User: A serine offers hydrogen bonds amid a largely nonpolar patch on my target, a DUF302 domain-containing protein from Thermoprotei.

The target sequence is: MHTITCKWSSFEECESRLIESIESAGMRIFAVIDHSKNAEDVGLNLSKTKLYIFGNPSAGTLLMQRRREIGYDLPLRVLLWEEDGKVNILYKLPSEIAREYGLTNLDILNKMDTTLQKNNRKHNPLRIDIPHETLKIKEKH

The starting 71-residue minibinder is: SENDAEQARYRREWDELSEIYRAFQRSAARRARSGSRGRRRRDEDEEIAAELEVQLLQFQIQIIILSLADD

Folding the sequences together gives this model.
Amino acid sequence: MHTITCKWSSFEECESRLIESIESAGMRIFAVIDHSKNAEDVGLNLSKTKLYIFGNPSAGTLLMQRRREIGYDLPLRVLLWEEDGKVNILYKLPSEIAREYGLTNLDILNKMDTTLQKNNRKHNPLRIDIPHETLKIKEKH
Amino acid sequence: SENDAEQARYRREWDELSEIYRAFQRSAARRARSGSRGRRRRDEDEEIAAELEVQLLQFQIQIIILSLADD
């Protein structure tokens, strides 16, 4: 689980950029939960806080076909909230979610007995940026 | 900016993985049609597909986050 600070200090600007970036990345927004509005509805105060629920239905379907329970933690979510003059963005990586359901603990290179490995690609995407999230020991060095 | 350069890198990796995935899907479909694929191979093909989908989502999330993150 990761938290970052948005480069825009305005909640509305950060929100607009989030929406634009989700759609530009080829994903669909399925729902938005306005937590601060819900708080206001019951007479409580909460600074601007929204949960964005978005993803790729084909990817979600393929994952649920293997492990239906992952549908409890899909689609992807981003929590956006204003605090102390900043806008915070909280998210989980897809690999973090899939690991909880036993879907990313596979050595994909050993499983791929296919033409894909024979092409001798220097930057096989599985090597470059696949986090080895199953290794709790990131670095003993 | 550094975030812009990294975002562009993830977009390239996403494009490359999409090509790999499409080629894999064609190969898996051929194995299914030929009747030479047993249950073990079918399970392996499905595992690989799920892994590739997770990695595609990973690249897409990184692109989104880098577009928003403070440098």

How do they meet?

Reply: All structures and binding effects here are computed, not measured. The binder's second helix supplies most of the interface, and its Gln58 hydrogen-bonds to that serine, target Ser95. Each design is compared with the baseline, the best so far.

User: Is the effect of the binder substitutions Leu17→Glu/Glu51→Asp on affinity positive, negative, or null?

Reply: Null, by prediction, so the baseline stays. Position 17, in the first helix, has no steady target contact either way. In the second helix, Glu51 packs against target Ile108, while the shorter Asp only grazes Asn105 and Leu106 in a shifted pose.

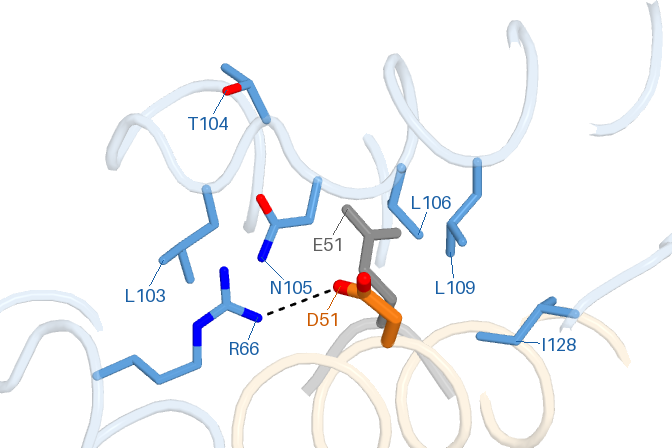
Glu51→Asp near target Asn105 and Leu106, with the old side chain gray, the new one orange and target residues blue. These views use one predicted model apiece and draw its polar contacts as dashes; some don't hold up in repeat predictions, and the text doesn't count them.

User: Would ordering Gln58→Glu give me a better binder than I have now?

Reply: Yes, a better predicted binder, and it becomes the baseline. Like Gln, Glu lies against target Leu93 and hydrogen-bonds to Ser95's backbone and side chain. The pose shifts, and binder Trp14 leaves target Ala25. A carboxylate may accept those bonds more strongly, but the contacts alone don't explain the gain.

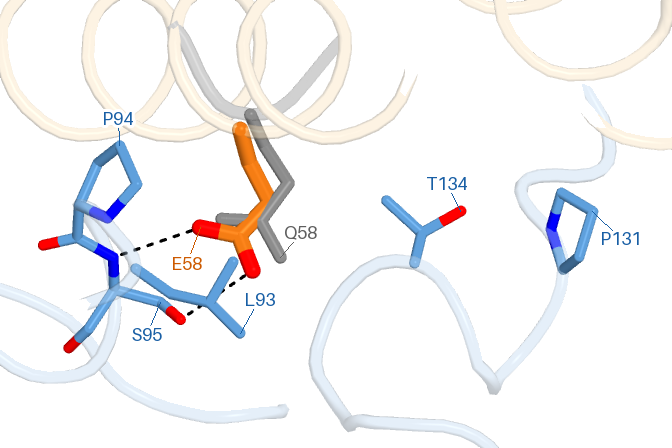
Gln58→Glu beside target Leu93, Pro94 and Ser95.

User: After Glu58→Asn/Asp70→Glu, does the binder bind more or less avidly?

Reply: More avidly, the predictions say, and both substitutions enter the baseline. The shorter Asn58 keeps both Ser95 bonds and rests on target Pro94 and Ser95 instead of Leu93, so negative charge seems unnecessary here. In the terminal loop, Glu70 retains Asp's backbone bond to target Thr5 and contact with Lys7, adding packing on Thr5.

Elsewhere, binder Glu46 gains a salt bridge to target Arg66, and binder Glu51 a hydrogen bond to target Asn105's backbone. Neither substitution can be credited alone.

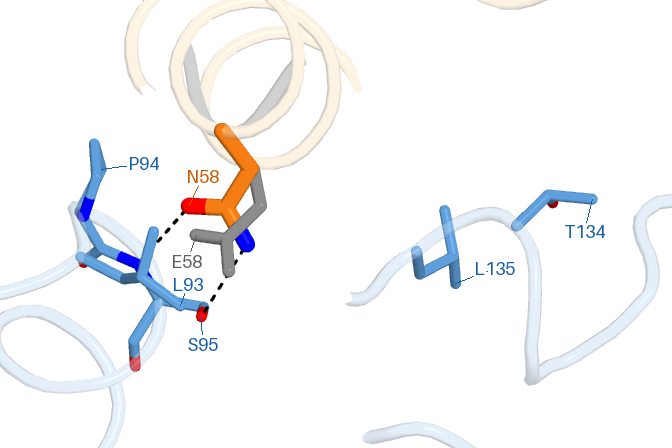
Glu58→Asn beside target Leu93, Pro94 and Ser95.

User: Will Arg41→Ser/Val54→Phe let the binder engage the target more strongly?

Reply: No, less strongly in the model, so the baseline stands. Position 41, in the second helix, makes no lasting contact before or after. Phe54 meets the same target residues as Val: Leu63, Pro94, Ser95 and Ala98. However, the pose moves, the Arg66 salt bridge breaks and binder Asn58 loses its packing on Ser95. The ring may be too bulky, though its effect isn't isolated.

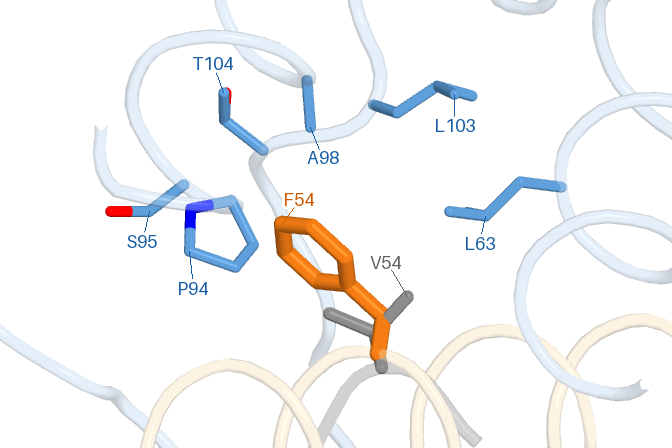
Val54→Phe among target Leu63, Pro94, Ser95 and Ala98.

User: Would Glu47→Arg tighten or loosen the grip on the target?

Reply: Neither, by prediction, and it isn't kept. Glu47 leans on target Ile108, whereas Arg just brushes Arg66. In the shifted pose, binder Glu51 loses its Asn105 bond while binder Gln55 reaches target Leu109. This second-helix position appears to tolerate either charge.

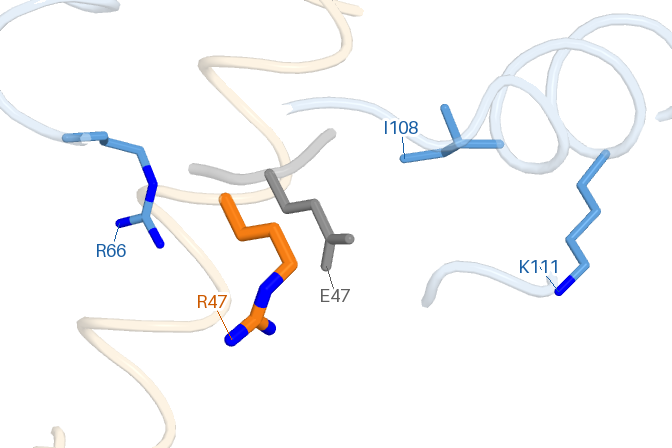
Glu47→Arg near target Arg66, Ile108 and Lys111.

User: Does Glu6→Trp confer improved recognition of the target?

Reply: No, predicted recognition worsens greatly, and Glu6 stays. Neither residue makes steady target contact from this spot early in the first helix. The pose changes, but the contacts don't account for so large a loss.

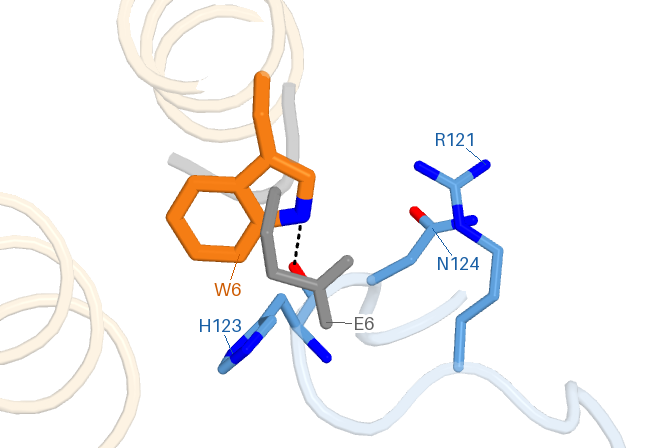
Glu6→Trp near target Arg121, His123 and Asn124, with the old binder laid onto the new pose.

User: Is the effect of Glu53→Gly/Gln55→Glu positive, negative, or null?

Reply: Negative for predicted affinity, so neither is adopted. Glu53 packs against target Ala59 and Leu62, while Gly hardly reaches Ala59 and Leu63. Position 55 goes from skimming target Thr104 to resting on Leu109. The pose shifts, and binder Glu51 loses Thr104 and Asn105. Either substitution could be responsible.

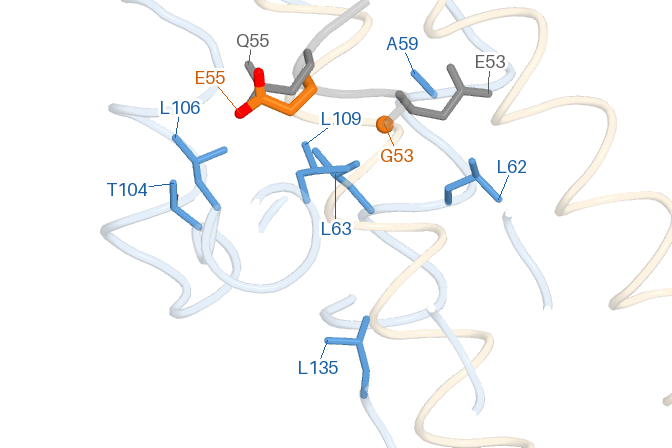
Glu53→Gly/Gln55→Glu near target Ala59, Leu62, Thr104 and Leu109.

User: Would ordering Glu53→Gly alone give me a better binder?

Reply: No, a worse one is predicted, and the baseline holds. Gly leaves only faint contact with target Ala59 and Leu62, although binder Tyr21 now reaches Leu62. Glu's methylene groups probably help cover this nonpolar patch, and glycine may also destabilize the second helix.

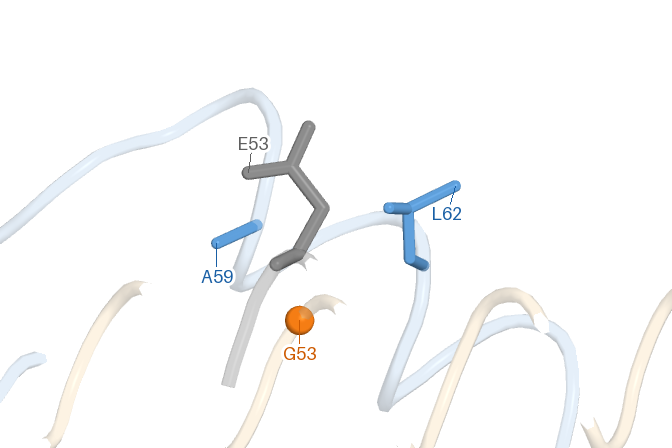
Glu53→Gly opposite target Ala59 and Leu62.

User: After Glu13→Gln, is binding more or less avid?

Reply: Apparently neither; computed binding looks unchanged, and Glu13 stays. This first-helix position has no steady target contact with either residue, which may be why its charge matters little. The pose shifts, and binder Ile48 leaves target Met112.

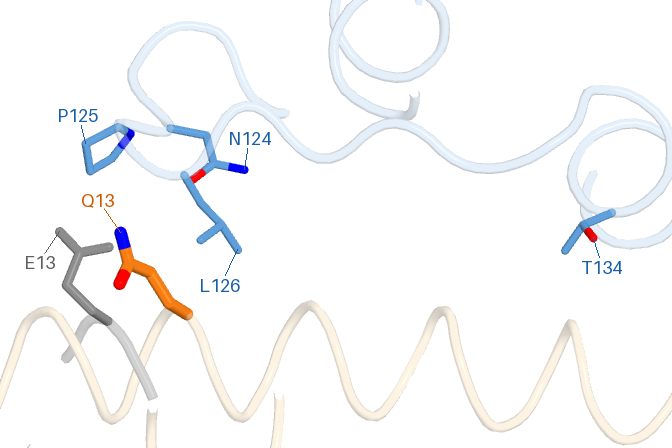
Glu13→Gln with target Asn124, Pro125 and Leu126.

User: Will Glu53→Arg let the binder engage more strongly?

Reply: No, about as strongly in the model, so the baseline remains. Despite a pose shift, Arg covers target Ala59 and Leu62 as Glu does. Taken with the glycine result, this suggests that a helix-friendly side chain able to pack there matters more than its charge.

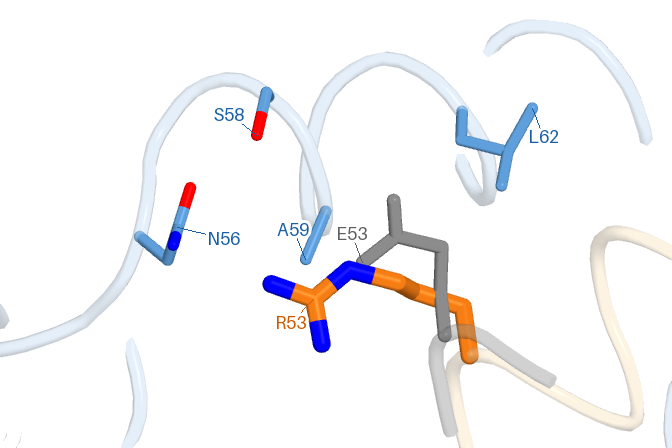
Glu53→Arg beside target Ala59 and Leu62.

User: Would Glu6→Leu/Glu46→Ser tighten or loosen the grip?

Reply: Neither is expected, and the pair isn't kept. Leu6 gains a contact with target Lys136. Ser46 still touches target Arg66 but cannot form Glu's salt bridge. That bridge may be dispensable, or new contacts near the target's C-terminus may offset it. Position 6 seems able to take some nonpolar residues, despite the tryptophan result.

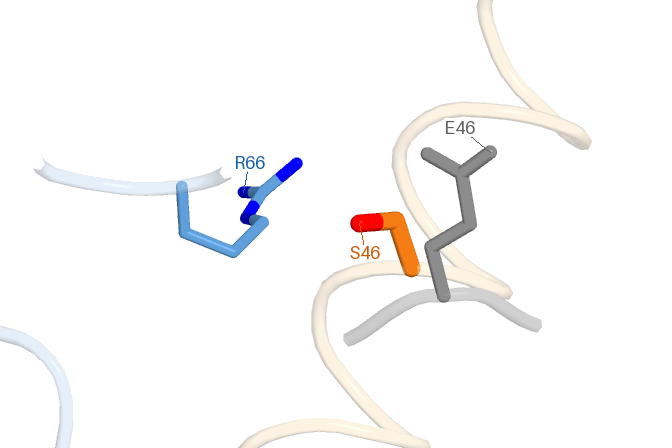
Glu46→Ser beside target Arg66.

User: Does Phe59→Met/Glu70→Lys improve recognition?

Reply: No; predicted recognition is unaffected, and the baseline stays. Neither Phe nor Met at binder position 59 holds a steady target contact. Though the pose moves, Lys70 keeps Glu's backbone bond to target Thr5 and packing on Thr5 and Lys7. Such contacts need no particular charge, which plausibly explains the tolerance.

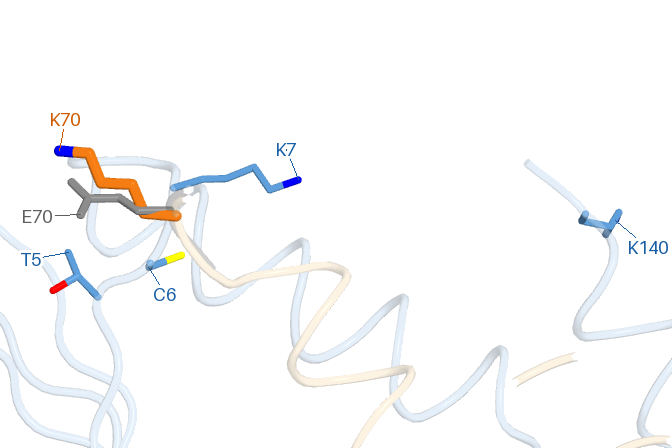
Glu70→Lys beside target Thr5, Cys6 and Lys7.

User: Is the effect of Ile20→Ala/Glu44→Leu positive, negative, or null?

Reply: Null, as computed, so neither carries forward. In the first helix, Ile20 touches target Ile128, while Ala touches Leu126 instead. In the second, Glu44 grazes target Lys111, and Leu grazes both Lys111 and Ile108. Both positions look peripheral, though opposing effects could cancel.

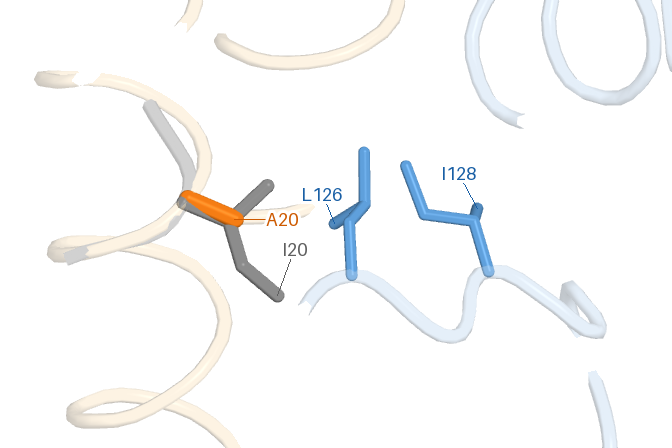
Ile20→Ala near target Leu126 and Ile128.

User: Would ordering Glu46→Gln give me a better binder?

Reply: No, an equivalent one by prediction, so Glu46 stays. Neutral Gln gives up the salt bridge and scarcely touches target Arg66, and binder Glu51 loses its Asn105 bond. As with Ser46, the bridge seems to add little, perhaps because water competes for the charges.

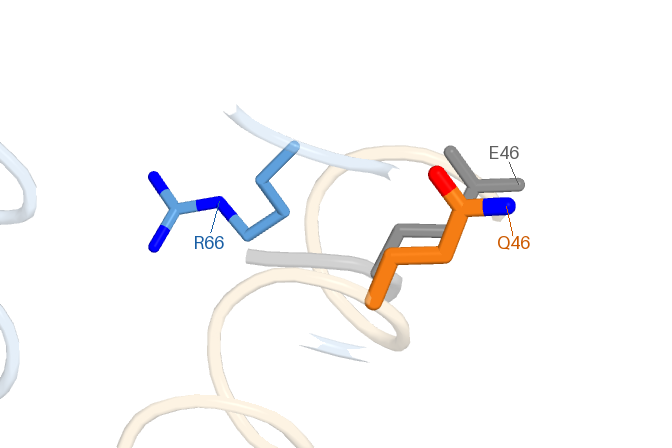
Glu46→Gln beside target Arg66.

User: After Glu51→Asp/Gln60→Trp, does the binder bind more or less avidly?

Reply: Less avidly, the model suggests, and the baseline stands. Asp51 trades Glu's contacts with target Thr104, Asn105 and Ile108 for a salt bridge to Arg66, while binder Glu46 loses its own. Gln60 hydrogen-bonds to target Ala25's backbone and touches Met27; Trp packs on both without that bond. Binder Ile64 also loses Ala25.

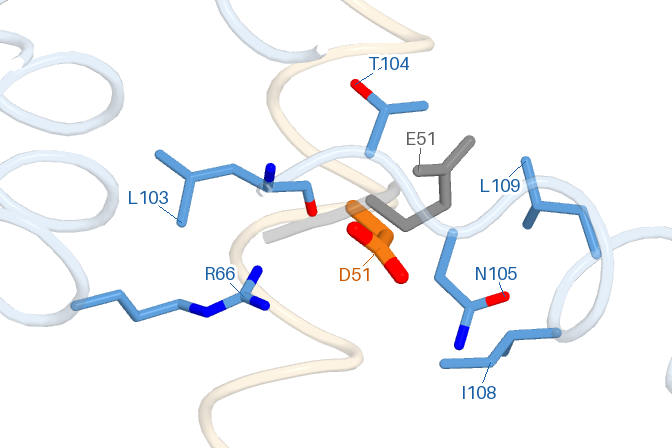
Glu51→Asp near target Arg66, Thr104, Asn105 and Ile108.

User: Will Glu51→Asp alone let the binder engage more strongly?

Reply: No, about as strongly by prediction, and it isn't adopted. Asp gives up the Asn105 backbone bond but forms salt bridges with target Arg66 and Lys111 and packs on Asn105 and Ile108. Binder Ile64 again loses Ala25. The previous design's loss therefore points to Trp60, alone or in combination, possibly through its bulk or missing hydrogen bond.

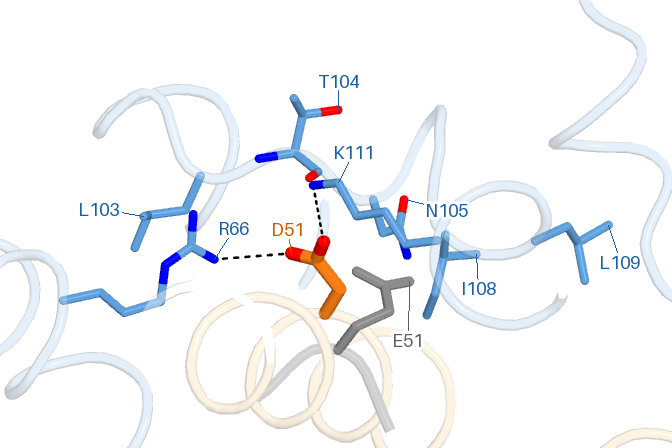
Glu51→Asp among target Arg66, Asn105, Ile108 and Lys111.

User: Which design is best overall, and what does this target want?

Reply: The best carries Gln58→Asn/Asp70→Glu relative to the start, with better predicted binding and a confidently modelled interface.

Its sequence is: SENDAEQARYRREWDELSEIYRAFQRSAARRARSGSRGRRRRDEDEEIAAELEVQLLNFQIQIIILSLAED

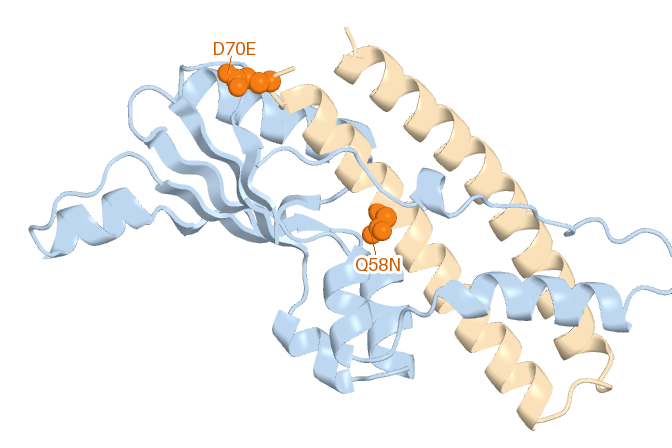
The whole final complex, with the target pale blue, the binder pale orange and side chains that differ from the start as orange spheres.

The predictions favor a helix with a nonpolar face. Binder Val54, Leu57 and Ile61 surround target Pro94, while binder Ile64, Ile65 and Leu68 cover target Ile22, Tyr91 and Leu18, respectively. Of these, only Val54 is varied, so the case for the rest comes from their contacts.

They also favor a hydrogen-bonding residue at binder position 58 facing target Ser95, with Asn in the best design, and Gln60 bonded to target Ala25's backbone. Position 53 suits a long side chain of either charge over target Ala59 and Leu62. The backbones of binder residues 67, 68 and 70 hold target Thr5 and Lys7. Charge looks negotiable at binder positions 13, 46, 47 and 70, and either acid serves at 51.

They argue against Gly53 and especially Trp6, whose penalty is unexplained, and more tentatively against large aromatics at 54 and 60.